# Fitting a nanobody to the strands and loops of a UPF0235 protein

This site on UPF0235 protein DMENIID0002_01370 mixes greasy strand side chains with charged groups and exposed backbone. A binder has to cover the hydrophobic part without leaving polar atoms buried and unpaired. All structures and outcomes here are computed predictions, not measurements.

Target: MQYMSKIFNYNPNKKLAIIALKVKANAKTNKIGEFVIINNQYHLKLSIKAVPKDGKANDAIVNFLSKEWKICKNNFEIILGHTNILKLLAIKNIELDYLNLHLKHYIHKIEV

Starting nanobody: QWQLVESGGGLVQAGGSLRLSCTASGFTLRGHNAGWYRQTAGNEREWVAFILRDGFPFYADSVKGRFTISRDNAKNTVYLQMNSLKPEDTAVYYCAAKPGGSSSSMSDLYYWGQGTPVTVSS

The two are predicted to dock like this:
Amino acid sequence: MQYMSKIFNYNPNKKLAIIALKVKANAKTNKIGEFVIINNQYHLKLSIKAVPKDGKANDAIVNFLSKEWKICKNNFEIILGHTNILKLLAIKNIELDYLNLHLKHYIHKIEV
Amino acid sequence: QWQLVESGGGLVQAGGSLRLSCTASGFTLRGHNAGWYRQTAGNEREWVAFILRDGFPFYADSVKGRFTISRDNAKNTVYLQMNSLKPEDTAVYYCAAKPGGSSSSMSDLYYWGQGTPVTVSS
């Protein structure tokens, strides 16, 4: 639980999570990778088959994660990021324990 | 035509405060998510704070409790109040905005400012 609070932002009063993503678009397959650190911020690595233009990668991300985590598509929003590769994902109306159930599988081994 | 203009940067001593402003022209910030990034030489831009189109703010861990992001849609402006500044906050600060929503042909469209330098001396 403590190290999960370093991995993503969660506001319990709003039931809102912010997860940074590192996205490889135009990949061979849809895949959720492991968390990595970029500029002192954790990012979840994500491969998406869709091309990285006209919103197609963002739509594919939401569709894929909705199915993988069994969270309604309308709860997701790709908010602000640096580039098409580095994005911020908002997840609305989410309980922390439910989200942690899925995200813990993507942690390789976090050194102390 | 479409631009973001940052202001309020400068030189300040550690422990001091600065307020950055980011004003949009050519489009309305209402309906956009907006935020601040910063960059030091030789590094990638680091996100600092975001504010959703509904006004809900988020902060990087390194600035929580010291920085406050806000928006004033009537003035078409986003602010970053920076308190208790540290030398490690020295960077060029960039404003960015992106239309809200989960999907559209506009989802990859970003507006970036030119940047405003902030120097925090020890």

Numbering is sequential along each chain, not by an antibody scheme. Each mutant is made from, and compared with, the best design so far: the incumbent.

## CDR loops around target E77 and L80

G100I likely makes the nanobody a looser binder. G100 in CDR3 only grazes target E77, and the mutant cannot be placed reliably. A branched side chain may restrict a turn that glycine allows.

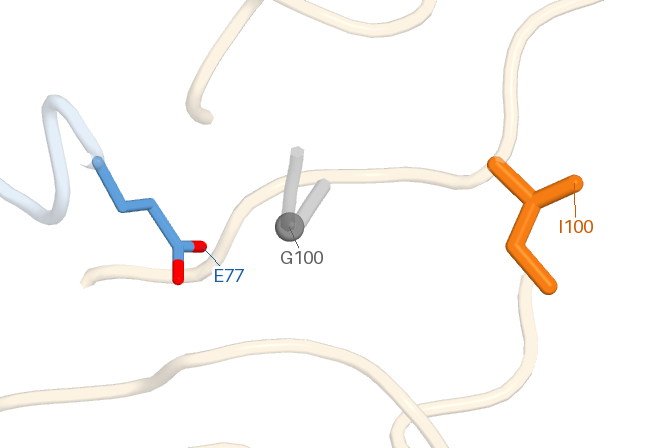
G100I laid onto the earlier pose near target E77, with the old residue gray, the new orange and the target blue. Throughout, dashed lines are the polar contacts of just the one model drawn; some don't hold up in repeat predictions, and the text doesn't count them.

Predicted binding after N33K/K98W is reduced. In the incumbent, CDR1's N33 hydrogen-bonds to target E77 and rests on target I79, while CDR3's K98 lies against target L80. The mutant has no trustworthy pose, and neither swap can be blamed alone.

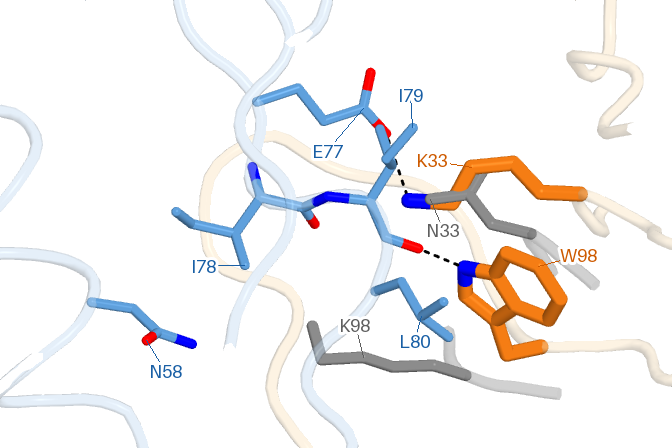
N33K/K98W beside target E77, I79 and L80.

With A34V introduced, modelled affinity falls. A34 in CDR1 just brushes target L80, and valine yields no dependable pose, so the apparent gap may not be usable space.

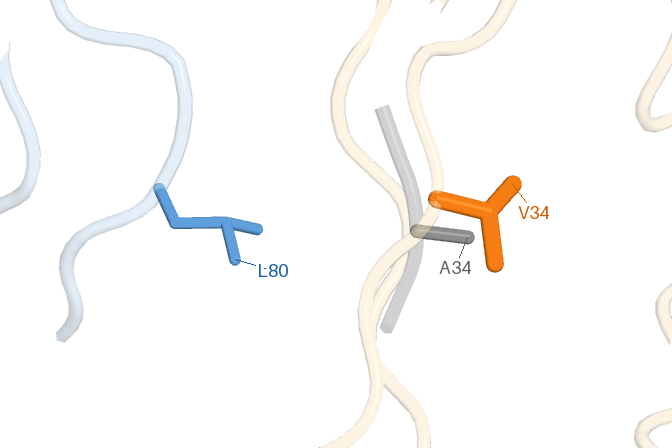
A34V beside target L80.

A34L/K98W is expected to loosen binding. Both swaps add bulk near target L80, and the binding mode becomes uncertain. Crowding would fit the A34V result, though the tryptophan could also contribute.

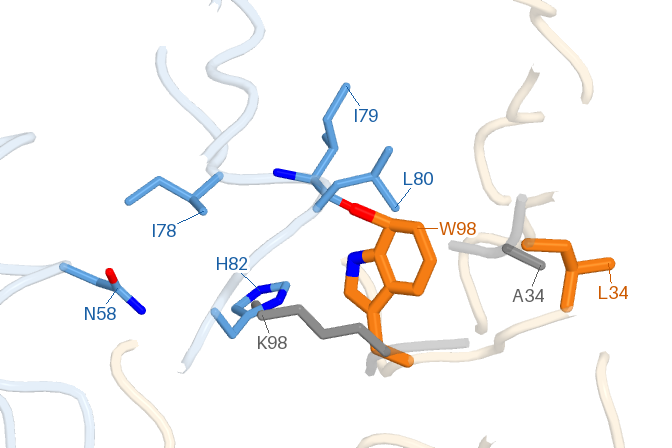
A34L/K98W near target I79, L80 and H82.

Computed binding after L52F/G100N is weaker. CDR2's L52 originally sits against target I79, with binder G100 skimming target E77. Without a reliable mutant pose, the contacts cannot say whether the ring or the lost glycine matters.

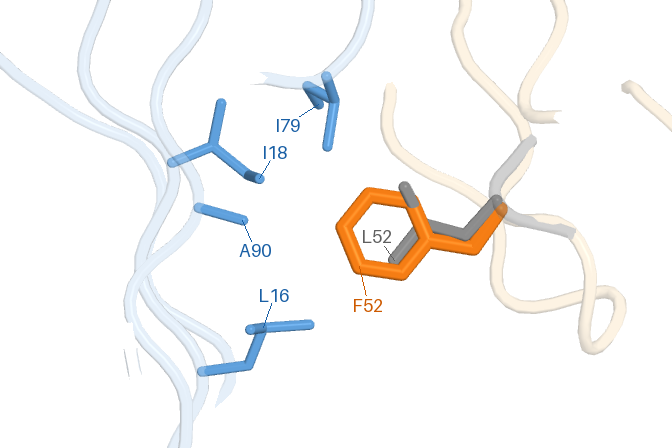
L52F laid onto the earlier pose near target L16, I18 and I79.

With S102M, predicted affinity drops. S102 in CDR3 makes only glancing contact with target F76 and E77. Methionine gives no settled pose and may be too long for this spot.

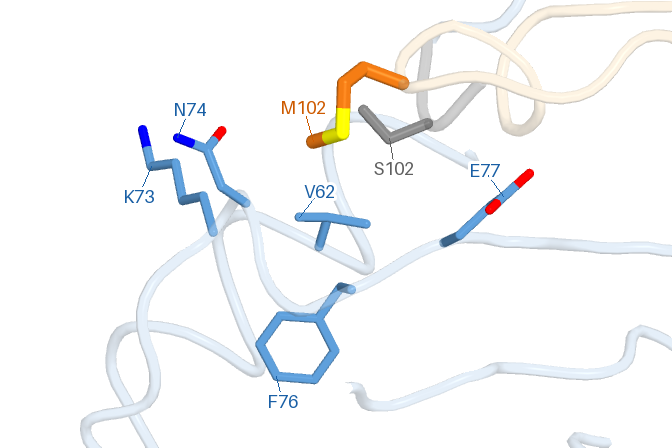
S102M laid onto the earlier pose near target F76 and E77.

N33G/S102N likely gives a looser binder. Glycine removes the amide that bonds to target E77 and covers target I79, while asparagine enlarges binder position 102. No clear pose emerges; the lost bond is a plausible cause, but is not isolated.

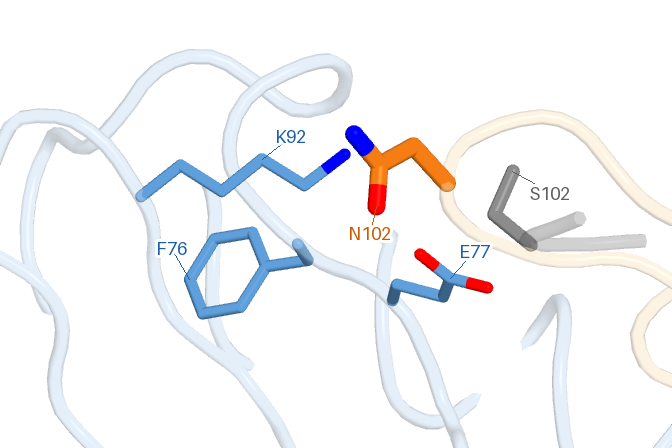
S102N laid onto the earlier pose near target F76, E77 and K92.

Modelled binding after A97L is reduced. A97, at the base of CDR3, scarcely reaches target L80, and the mutant's placement is unresolved. Leucine may disturb the loop's footing. The starting design remains the incumbent.

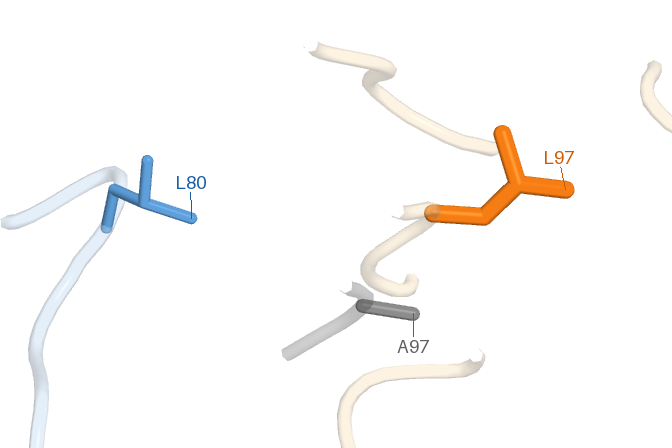
A97L beside target L80.

## CDR3 along the target's strand and helix

With S105R introduced, predicted affinity rises. Serine hardly touches target D54, whereas arginine hydrogen-bonds to target N74 and lies against target E77. Its reach, and perhaps its positive charge near that acid, seem to outweigh lost packing between binder F56 and target L16. This mutant becomes the incumbent.

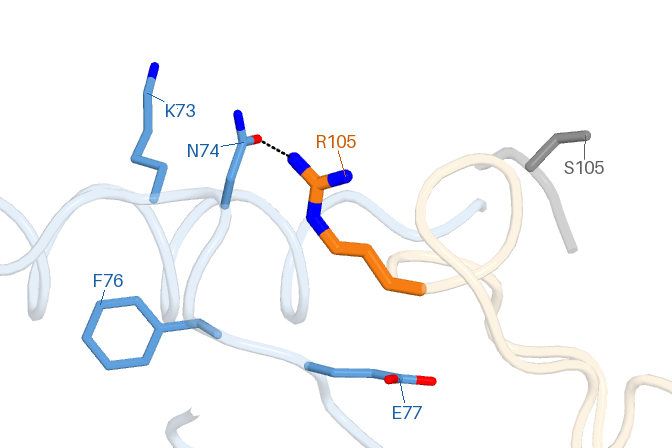
S105R near target N74 and E77, with the old binder laid onto the new pose.

R105T/Y110V is predicted to make a tighter binder. T105 gives up the bond to target N74 but packs against target E77 and I78, bonds to the latter's backbone, and uses its own backbone to bond to target N58. Binder position 110 goes from covering target L80 to grazing target G81.

Binder M106 also gains a backbone-to-backbone bond with target G55, while binder K98 loses one to the backbone of target I78. A shorter residue at 105 may let CDR3 settle closer, but the swaps are not separated. Both carry forward.

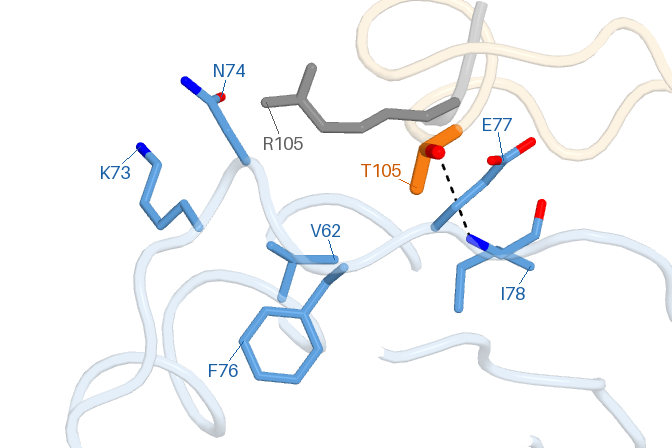
R105T among target N74, E77 and I78.

Computed binding after G101Y is sharply reduced. Binder G101 bonds to target E77 through its backbone, and the mutant has no credible pose. That close approach probably leaves no room for a ring, or needs glycine's flexibility.

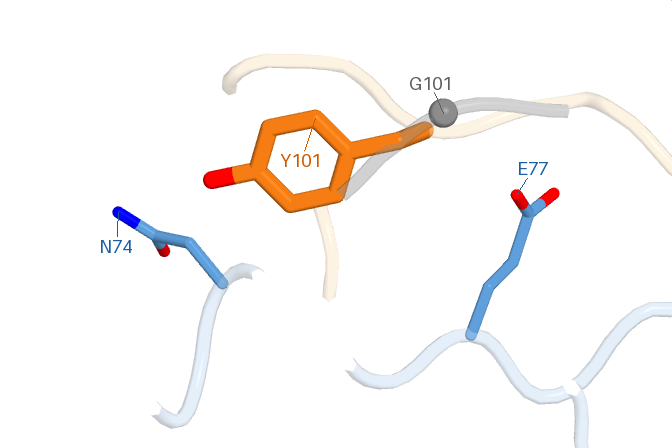
G101Y laid onto the earlier pose near target N74 and E77.

With A96V, modelled affinity holds steady. Valine turns a marginal contact with target L80 into real packing, but framework Y37 loses its bond to the backbone of target G81. The effects may cancel, and the incumbent stays.

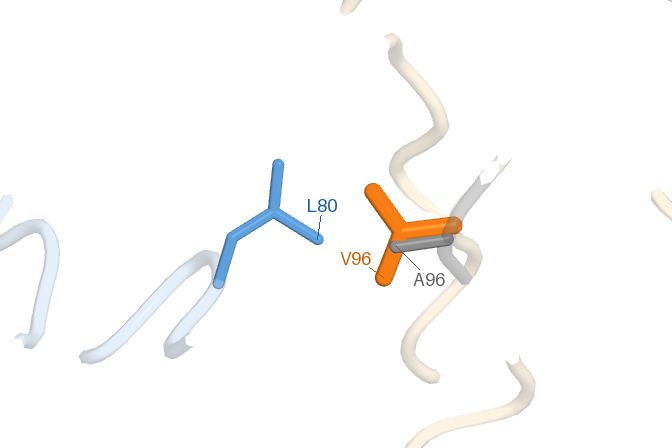
A96V beside target L80.

## CDR2 over the target's sheet

F50L/F56S likely makes a far tighter binder. L50 keeps phenylalanine's contact with target L88 but releases target L80. S56 trades ring packing on target N11, K14 and L16 for a hydrogen bond to that lysine, and binder L52 now reaches target L16.

The gain comes despite binder Y37 losing its bond to target G81 and binder K98 leaving target I78. Smaller side chains may seat CDR2 better, though neither swap earns the credit alone. This is the new incumbent.

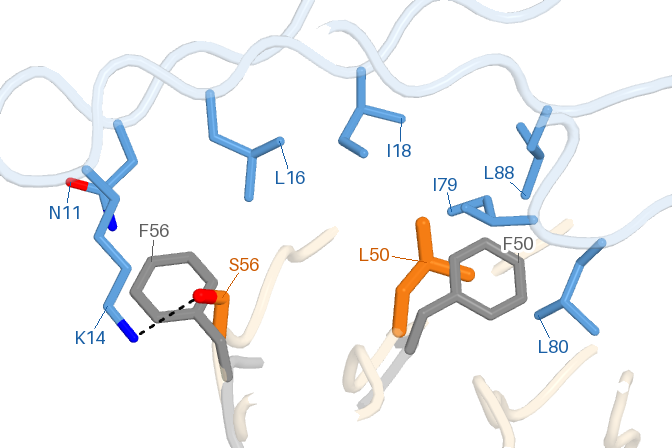
F50L/F56S among target K14, L16, L80 and L88.

## The loop rim and the central patch

Predicted binding after M106G is about unchanged. Binder M106 rests on target D59 and shares a backbone bond with target G55, which glycine merely skims. New packing of binder Y37 on target H82 may compensate. The incumbent keeps methionine.

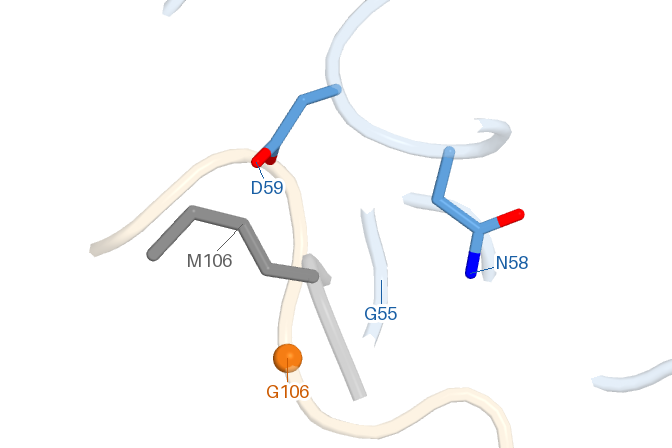
M106G near target G55, N58 and D59.

With A34S, computed affinity stays level. Serine, like alanine, only brushes target L80, which suggests that small size matters more than polarity here. Binder D108 gains a hydrogen bond to target N58 and a salt bridge to target K87, and the contacts do not explain why these bring no benefit. The swap is not kept.

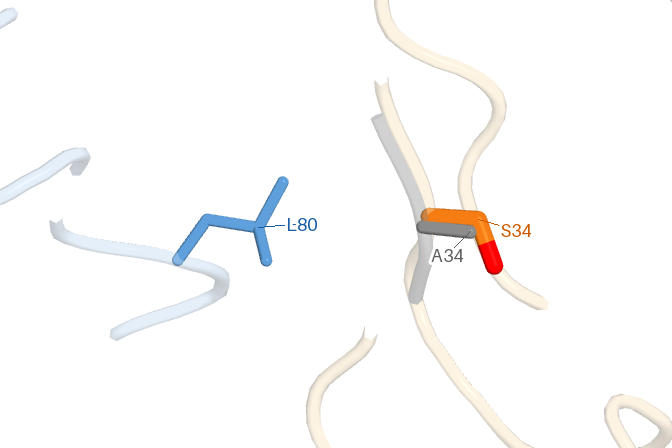
A34S beside target L80.

S56W/S107T is expected to give a looser binder. Tryptophan replaces the hydrogen bond to target K14 with packing on target N11 and K14, while T107 in CDR3 retains serine's backbone bond to target N58. That points toward the aromatic at 56, without clearing the threonine.

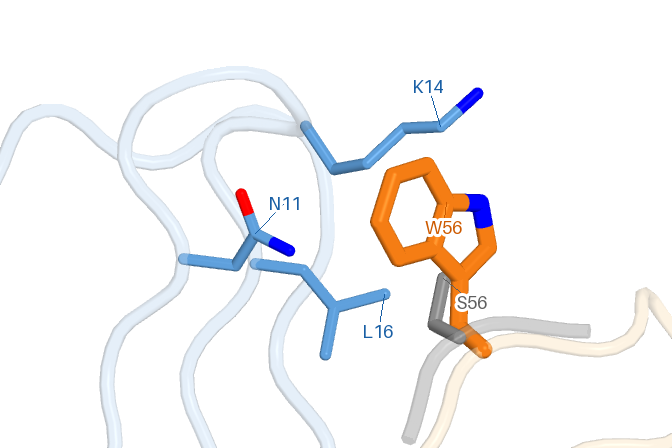
S56W near target N11, K14 and L16.

Modelled binding after D108R is reduced. CDR3's D108 hydrogen-bonds to the backbone of target D54 and G55. Arginine finds no lasting partner, and binder M106 slips off target D59. A short carboxylate can accept bonds from backbone amides, which probably suits this loop better than a long cation.

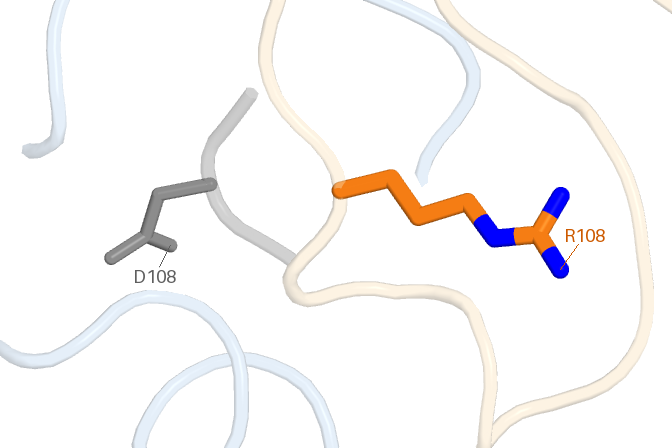
D108R with the old binder laid onto the new pose and no target residue near enough to draw.

With F58W/K98V, predicted affinity falls steeply. CDR2's F58 spans target N9, N11, L16 and I18, and binder K98 lies across target I79 and L80. The mutant cannot be positioned with confidence. The larger ring may not fit, valine may not reach, or both.

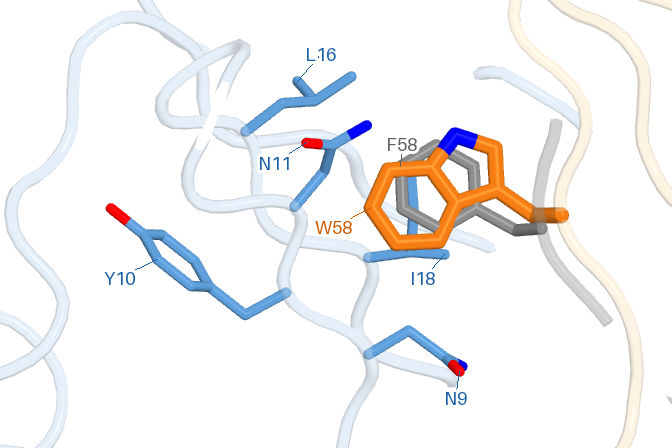
F58W among target N9, N11, L16 and I18.

G35R likely makes a far looser binder. G35 in CDR1 sits at the edge of contact with target L80, and arginine leaves no convincing pose. It would probably force bulk and charge against a hydrophobic patch.

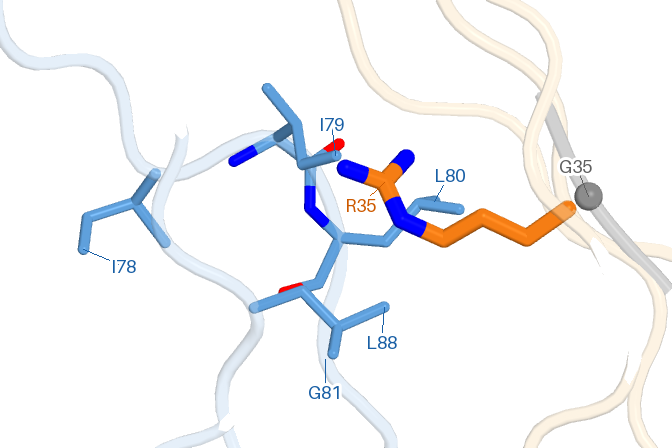
G35R laid onto the earlier pose near target I79, L80 and L88.

## The whole interface

The best design overall carries F50L/F56S/S105T/Y110V. It has a confidently modelled interface and is predicted to bind far better than the start.

Final nanobody: QWQLVESGGGLVQAGGSLRLSCTASGFTLRGHNAGWYRQTAGNEREWVALILRDGSPFYADSVKGRFTISRDNAKNTVYLQMNSLKPEDTAVYYCAAKPGGSSSTMSDLVYWGQGTPVTVSS

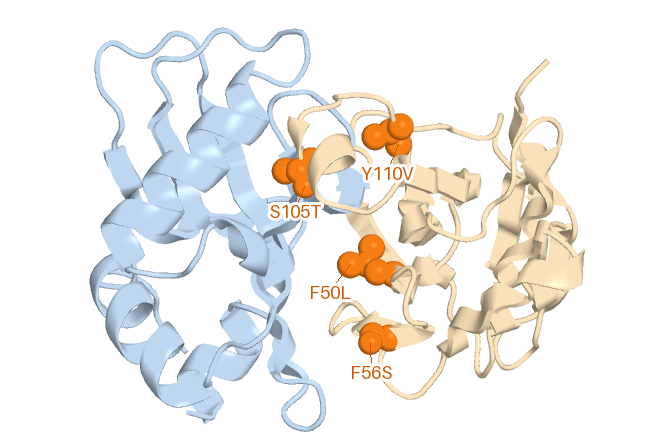
The final complex, with the target pale blue, the binder pale orange and side chains that differ from the start as orange spheres.

The predictions favor moderate hydrophobic cover over the target's strands: binder L50 on target L88, binder L52 on target L16 and I79, binder F58 around target I18, and the long stem of binder K98 across target I79 and L80. Framework W47 adds cover on target L88, while framework R45 and W112 meet target H82.

Around that patch, they favor compact polar partners: binder N33 for target E77, binder S56 and D54 for target K14, and binder T105 and D108 for exposed target backbone. CDR3's own backbone bonds to target E77, G55 and N58, although methionine at binder position 106 appears dispensable. The final residues at binder positions 50, 56, 105 and 110 are supported only as pairs.

The predictions also favor keeping binder positions 34, 97 and 102 small and retaining glycine at 35, 100 and 101. They argue against arginine at 108, probably against an aromatic at 56, and against adding bulk simply because a residue only grazes the target.